Client: Which surface of the target does this nanobody cover?

Consultant: It lies across a largely helical face of a tetratricopeptide repeat protein from Acetobacteraceae, where hydrophobic side chains mix with charged ones, and reaches the N-terminal segment. All structures and binding effects described here come from computational prediction, not laboratory measurement.

Client: The target sequence is: MNYQLSPYHRHFLFPTWIRRIRARKIIRLANQARDARQWSLATENFHEALKQVPHRYDLWVQYGHALKESGLIIDAELSYRIALHGNPECADTYLQLGHVLKLQNRLAEAKAAYQEASRLDPNLSKNI

The starting nanobody is: EVQLVESGGGLVQAGGSLRLSCVASGITYPYDFMAWYRQPPGNERDWVATIFGPFLFLADSVKGRFTVSRDNAKNTLYLQMNSLEPEDTATYYCWDFRDTIWGQGTLVTVSS

Predicted structure:
Amino acid sequence: MNYQLSPYHRHFLFPTWIRRIRARKIIRLANQARDARQWSLATENFHEALKQVPHRYDLWVQYGHALKESGLIIDAELSYRIALHGNPECADTYLQLGHVLKLQNRLAEAKAAYQEASRLDPNLSKNI
Amino acid sequence: EVQLVESGGGLVQAGGSLRLSCVASGITYPYDFMAWYRQPPGNERDWVATIFGPFLFLADSVKGRFTVSRDNAKNTLYLQMNSLEPEDTATYYCWDFRDTIWGQGTLVTVSS
């Protein structure tokens, strides 16, 4: 588990198995909205799903994509960084981080992210 | 429109502690999505920590030394920094989900 409970959270948190059940429909709706390119709806549903299952680092990547498509570039960066916190050797996520840093004109940081993506998967270098 | 104001920075000796505050307007809390970043002098902005509802994510470089907390009555996010090192010297920024602006930041200088 790559996260901690906040010490100031109110005292209620459903058990993990209940949260997984509650998330299934929300994830389906998020994927449907994404596939229909309804990015605002996709971000809302991915956000709600992640409130239930924050350990799904693959969903943090999908959330980042939807945020990026919605023009919320800095929020997309944050989502990709959370994904990398959980899965630090995912070359594609470093590539996506590089893209959103480049969109922010943060070229040195984008270069570093692209270099890490290439280190993890050399076949990605042509996408830089 | 959300405004973020960081405060609590200053000069502190290595090994010391400091608590930063980020006051936000117009944010509903109990499932906030907020982050702390820092920008060392002459370097790019680095992620430090994220709070997402009841969950806390910390960068490896600060794990065990920093923590994040929140006072919902005051709309304030805190960064508690303990066992400070000269490498923690930076301007610290908070970030709120759905905002596209950074605050002015608060400078932390850790002397050896």

Numbering runs sequentially along each chain, not by an antibody scheme. What does F55I in the binder's CDR2 do?

Consultant: It is predicted to improve binding greatly and becomes the running best. Phenylalanine rests against target Y3, L5 and P54; isoleucine keeps Y3 and P54. Binder E44 and R45 also gain contacts with target R106, so the smaller side chain may let the framework settle better.

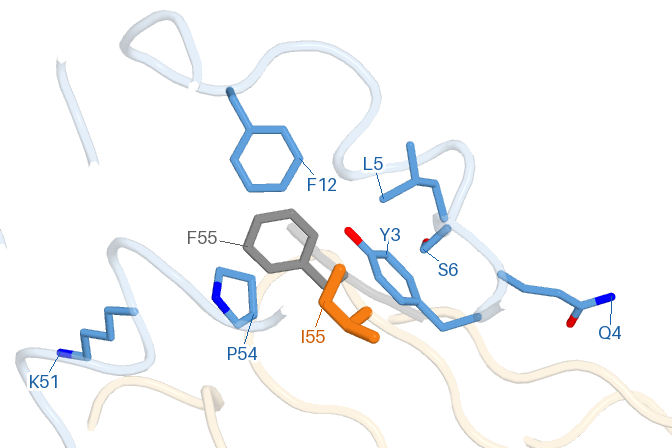
F55I near target Y3, L5 and P54, with the old side chain gray, the new one orange and target residues blue. In every panel, a dashed line is a polar contact in that particular model; the discussion ignores those that don't recur across predictions.

Client: And F33V, in CDR1?

Consultant: That variant ranks far lower. Binder F33 meets target H47, W60, L78 and I82, whereas valine yields no reliable placement. It is probably too short to span this patch.

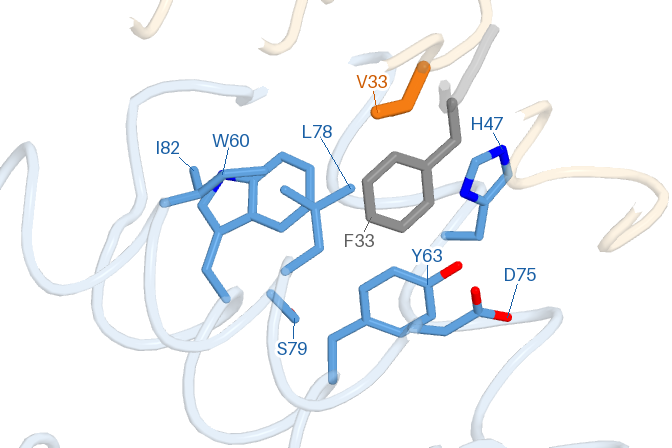
F33V beside target H47, W60, L78 and I82.

Client: What about P54R with L58Y, both in CDR2?

Consultant: The modelled interface deteriorates sharply. Binder P54 contacts target H9 and F12, while binder L58 grazes target Q4 and H85. The variant's position is uncertain, and neither substitution can be blamed alone.

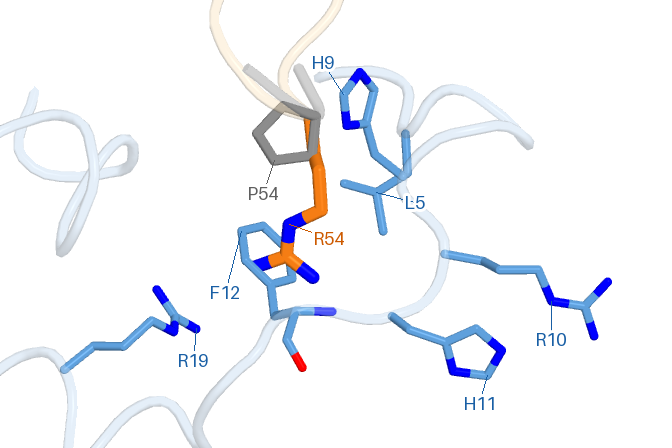
P54R overlaid on the earlier pose, near target H9 and F12.

Client: How do D32N in CDR1 and F57S in CDR2 fare together?

Consultant: They are predicted to impair binding severely. Binder D32 forms a salt bridge with target K51, and binder F57 lies against target Y3, I82 and H85. With both charge and ring removed, no dependable complex emerges.

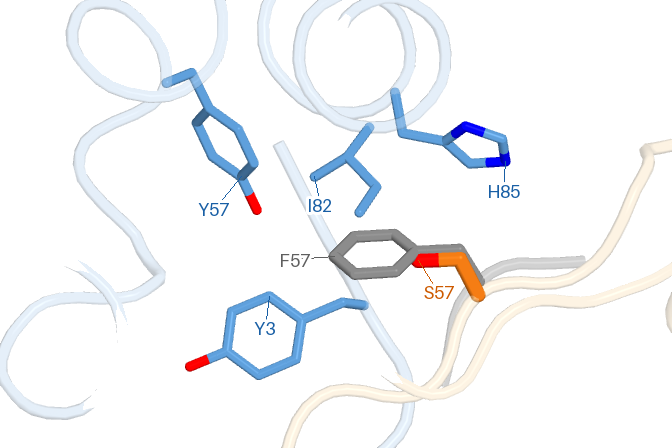
F57S overlaid on the earlier pose, near target Y3, I82 and H85.

Client: What happens with Y31E in CDR1?

Consultant: It ranks higher and joins F55I in the running best. Neither tyrosine nor glutamate touches the target consistently, so the contacts do not explain the gain.

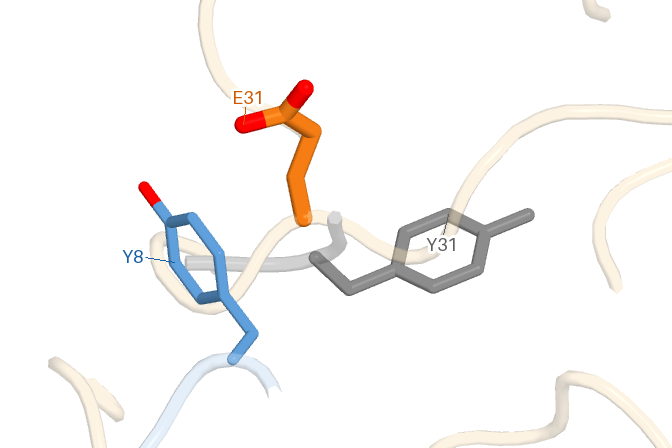
Y31E with target Y8.

Client: And T100R, in CDR3?

Consultant: This ranks much lower. Threonine has no stable partner, while arginine reaches target L72 and forms a salt bridge with target D75. However, binder R98 loses its backbone hydrogen bond to that aspartate, and binder Y37 leaves target L78 as binder W47 and T50 meet it. The new charge pair may disturb a better arrangement.

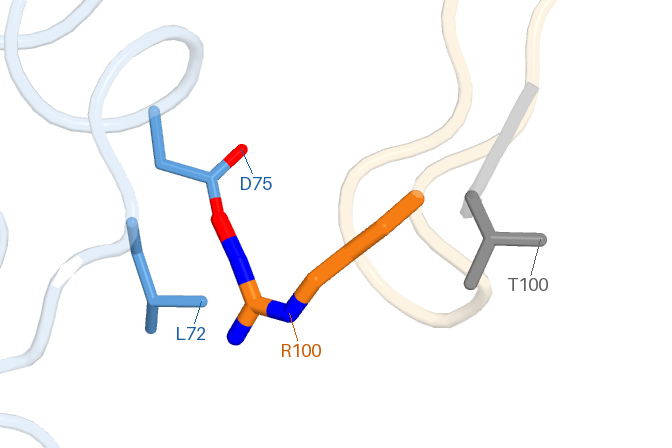
T100R near target L72 and D75, with the old binder overlaid on the new pose.

Client: Suppose CDR2 takes I51W and F52Q.

Consultant: The modelled interface deteriorates badly, leaving no trustworthy pose. Binder I51 only brushes target Y3, but binder F52 sits against target H47, L50, K51 and W60. Losing that ring is a plausible cause, though the added tryptophan could contribute.

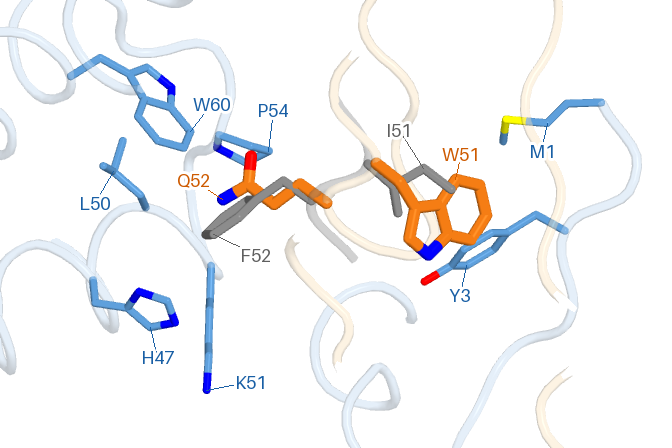
F52Q and I51W overlaid on the earlier pose, near target Y3, L50, K51 and W60.

Client: What does F97M do in CDR3?

Consultant: It is predicted to impair binding greatly. Binder F97 presses against target L67 and D75; with methionine, the binder cannot be placed reliably. A flexible hydrophobic chain apparently cannot replace the flat ring.

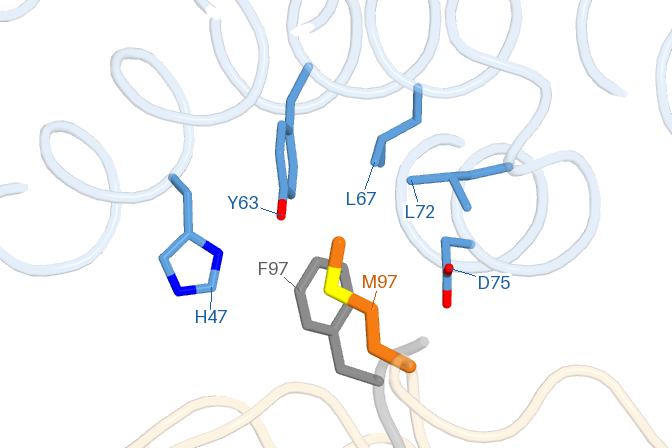
F97M among target Y63, L67 and D75.

Client: And F52H alone?

Consultant: It ranks far lower, with no convincing docked arrangement. Histidine keeps a ring but is smaller and more polar than phenylalanine, which probably suits target L50, W60 and the aliphatic stem of K51 poorly.

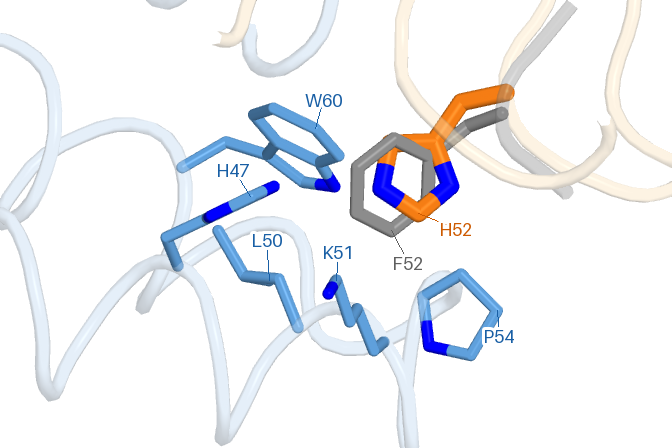
F52H beside target H47, L50, K51 and W60.

Client: How about D32Y in CDR1 with D96M in CDR3?

Consultant: Together they are predicted to impair binding heavily. In the running best, binder D32 now contacts target Y8, and binder D96 skims target D75. Both become larger and uncharged, but the resulting pose is too uncertain to show which matters.

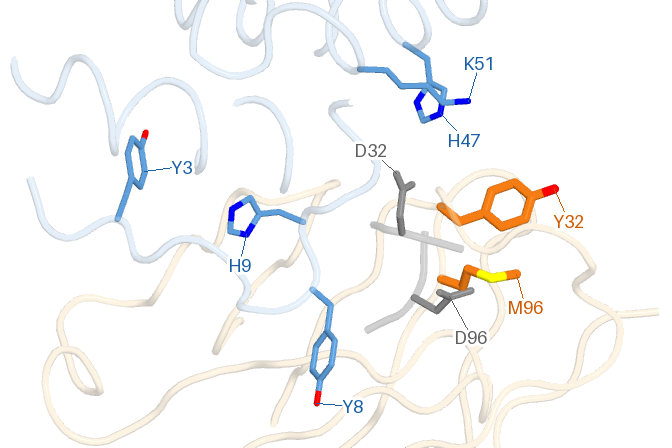
D32Y and D96M with target Y8, H47 and K51.

Client: What of D99N, in CDR3?

Consultant: The variant ranks lower. Neither side chain holds a steady target contact, yet binder Y37 loses target L78, and binder R98 loses its backbone hydrogen bond to target D75. The aspartate may help indirectly by shaping the loop.

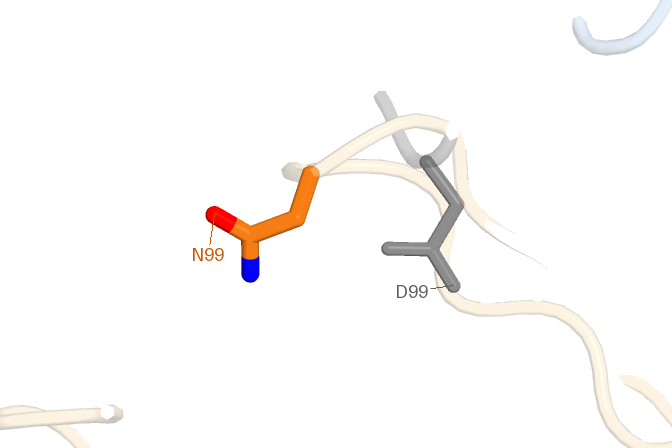
D99N, with the old binder overlaid on the new pose and no target residue close enough to draw.

Client: And Y29E in CDR1 with F57W in CDR2?

Consultant: The modelled interface deteriorates greatly. Binder Y29 hardly reaches target Y8, while binder F57 nestles against target W60 and I82. Tryptophan might crowd that site, but two substitutions and an unresolved pose leave the cause open.

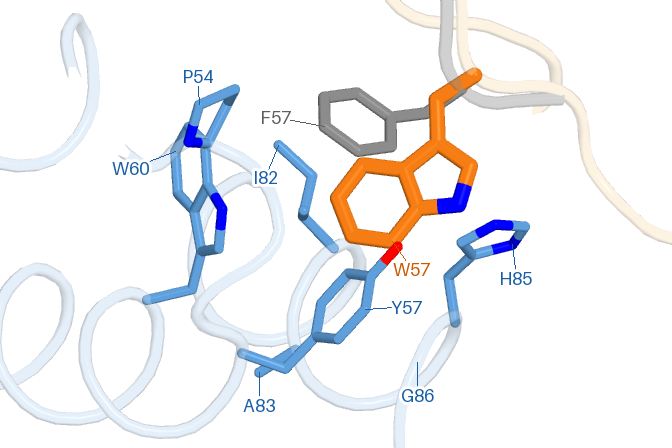
F57W overlaid on the earlier pose, near target W60, I82 and H85.

Client: What follows from L56A and F57V in CDR2?

Consultant: The pair ranks far higher, and both enter the running best. Binder position 56 trades a faint contact with target M1 for one with H85, and position 57 moves from target W60 and I82 to I82 and H85. The pose shifts: binder P54 gains target P54 and binder I55 gains target I82, while binder F52 leaves target H47. Binder E44 also moves away from the like-charged target E109. Smaller side chains may allow this reseating, though neither earns the credit alone.

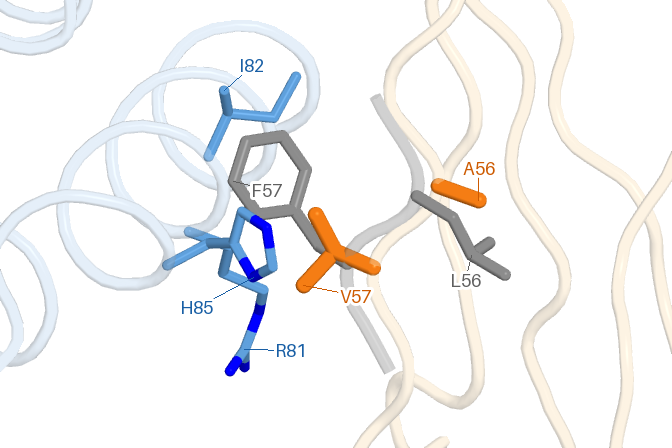
F57V and L56A near target R81, I82 and H85, with the old binder overlaid on the new pose.

Client: What if P54R comes with R98K, in CDR3?

Consultant: The ranking is about level, so the running best stays. Arginine gives up the proline's contacts with target F12 and P54, and lysine only grazes target D75, where R98 makes a backbone hydrogen bond. Binder T50 gains target L78, perhaps compensating.

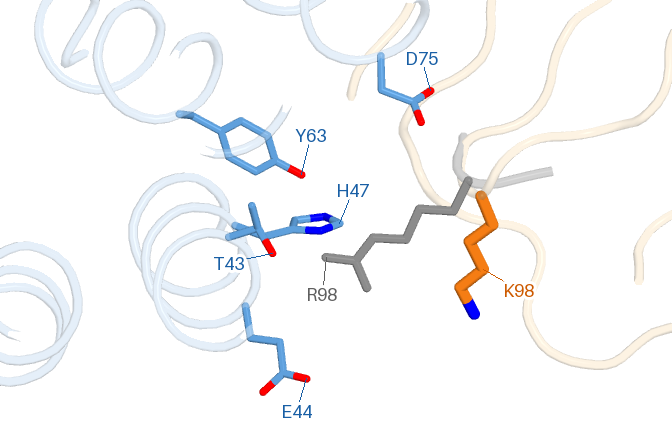
R98K near target H47, Y63 and D75.

Client: And I55H in CDR2 with W95L in CDR3?

Consultant: These are predicted to impair binding substantially. Binder I55 contacts target P54, H55 and I82, whereas histidine merely brushes target H55 and Y57. Binder W95 covers target I74 and hydrogen-bonds to target D75; leucine does neither. Either loss could be responsible.

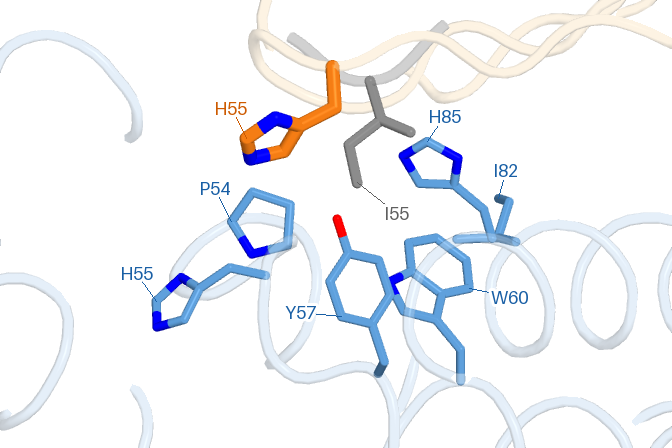
I55H among target P54, H55, Y57 and I82.

Client: How does F52W compare?

Consultant: Predicted binding is essentially unchanged, and phenylalanine stays. Tryptophan keeps target L50, K51, P54 and W60 and adds H47, while binder F97 loses target H47 and Y63. The site seems to accept either large hydrophobic ring.

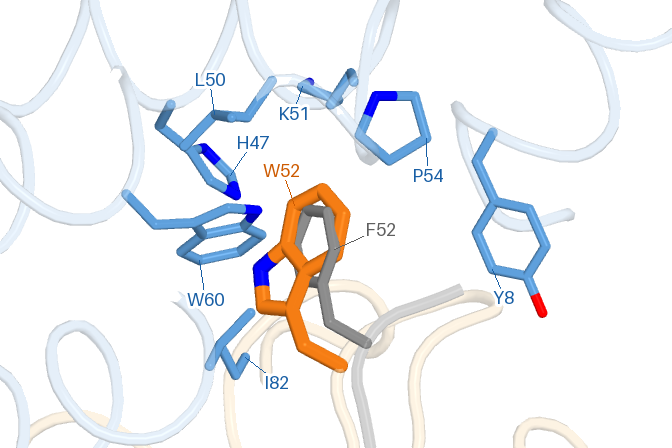
F52W beside target H47, L50, K51, P54 and W60.

Client: And A56G?

Consultant: It ranks about the same and is not kept. Alanine and glycine both scarcely reach target H85, suggesting that the methyl group contributes little.

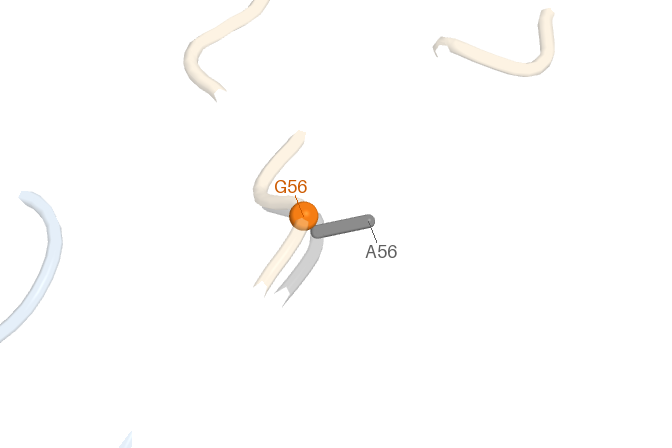
A56G, with no target residue close enough to draw.

Client: What about P54W in the binder?

Consultant: The modelled interface holds roughly steady, so proline remains. Tryptophan keeps target P54 and exchanges target F12 for H9. In this pose, the position appears to have room for very different side chains.

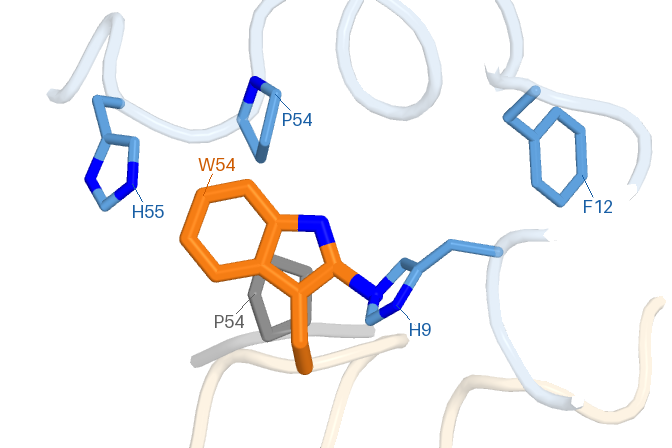
Binder P54W near target H9, F12 and P54.

Client: And T50A with I55W, both in CDR2?

Consultant: That variant ranks far lower. Alanine retains threonine's contact with target I82, but tryptophan exchanges that residue for target Y3. The pose shifts, taking binder F52 off target L50 and K51, and binder V57 off target I82. Bulk at position 55 may be the cause, consistent with F55I, although T50A is not excluded.

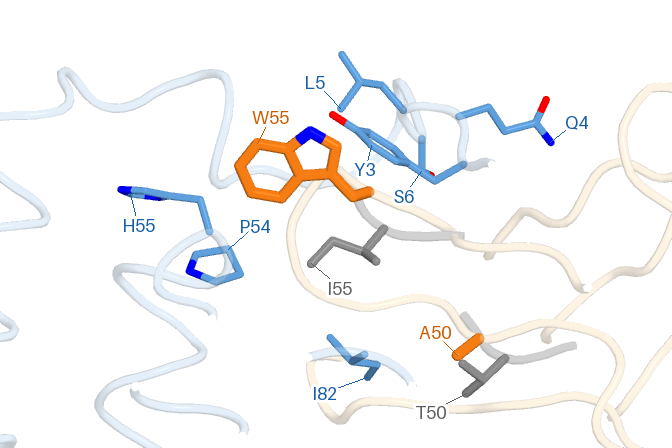
I55W and T50A near target Y3, P54, H55 and I82.

Client: Which design is best overall?

Consultant: The one carrying F55I, Y31E, L56A and F57V. It ranks far higher than the start and has a confidently predicted interface.

Its sequence is: EVQLVESGGGLVQAGGSLRLSCVASGITYPEDFMAWYRQPPGNERDWVATIFGPIAVLADSVKGRFTVSRDNAKNTLYLQMNSLEPEDTATYYCWDFRDTIWGQGTLVTVSS

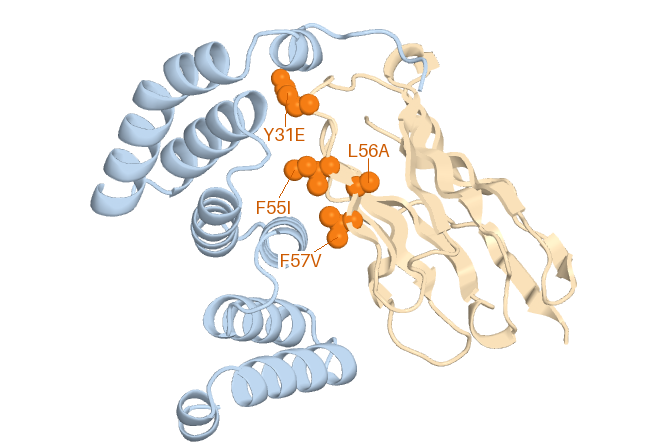
The final complex, with the target pale blue, the binder pale orange and side chains differing from the start as orange spheres.

Client: So what does this target want from a binder?

Consultant: The predictions favor large aromatic side chains against its helices. Binder F33 covers target W60, L78 and I82; binder F52, where tryptophan also serves, covers target L50, K51 and W60; and binder F97 meets target Y63 and L67. Binder W95 contacts target I74 and D75, though its contribution is not isolated. The framework extends the interface, with Y37 hydrogen-bonding to target E77 and W47 against target R81.

Further along CDR2, they favor compact side chains: isoleucine at 55, and alanine or glycine at 56 paired with valine at 57. Binder position 54 is tolerant in that setting. Binder E31 and D99 are preferred despite lacking steady contacts. The predictions argue against valine at 33, methionine at 97, smaller polar residues at 52, bulky rings at 55, and arginine at 100, even with its extra salt bridge.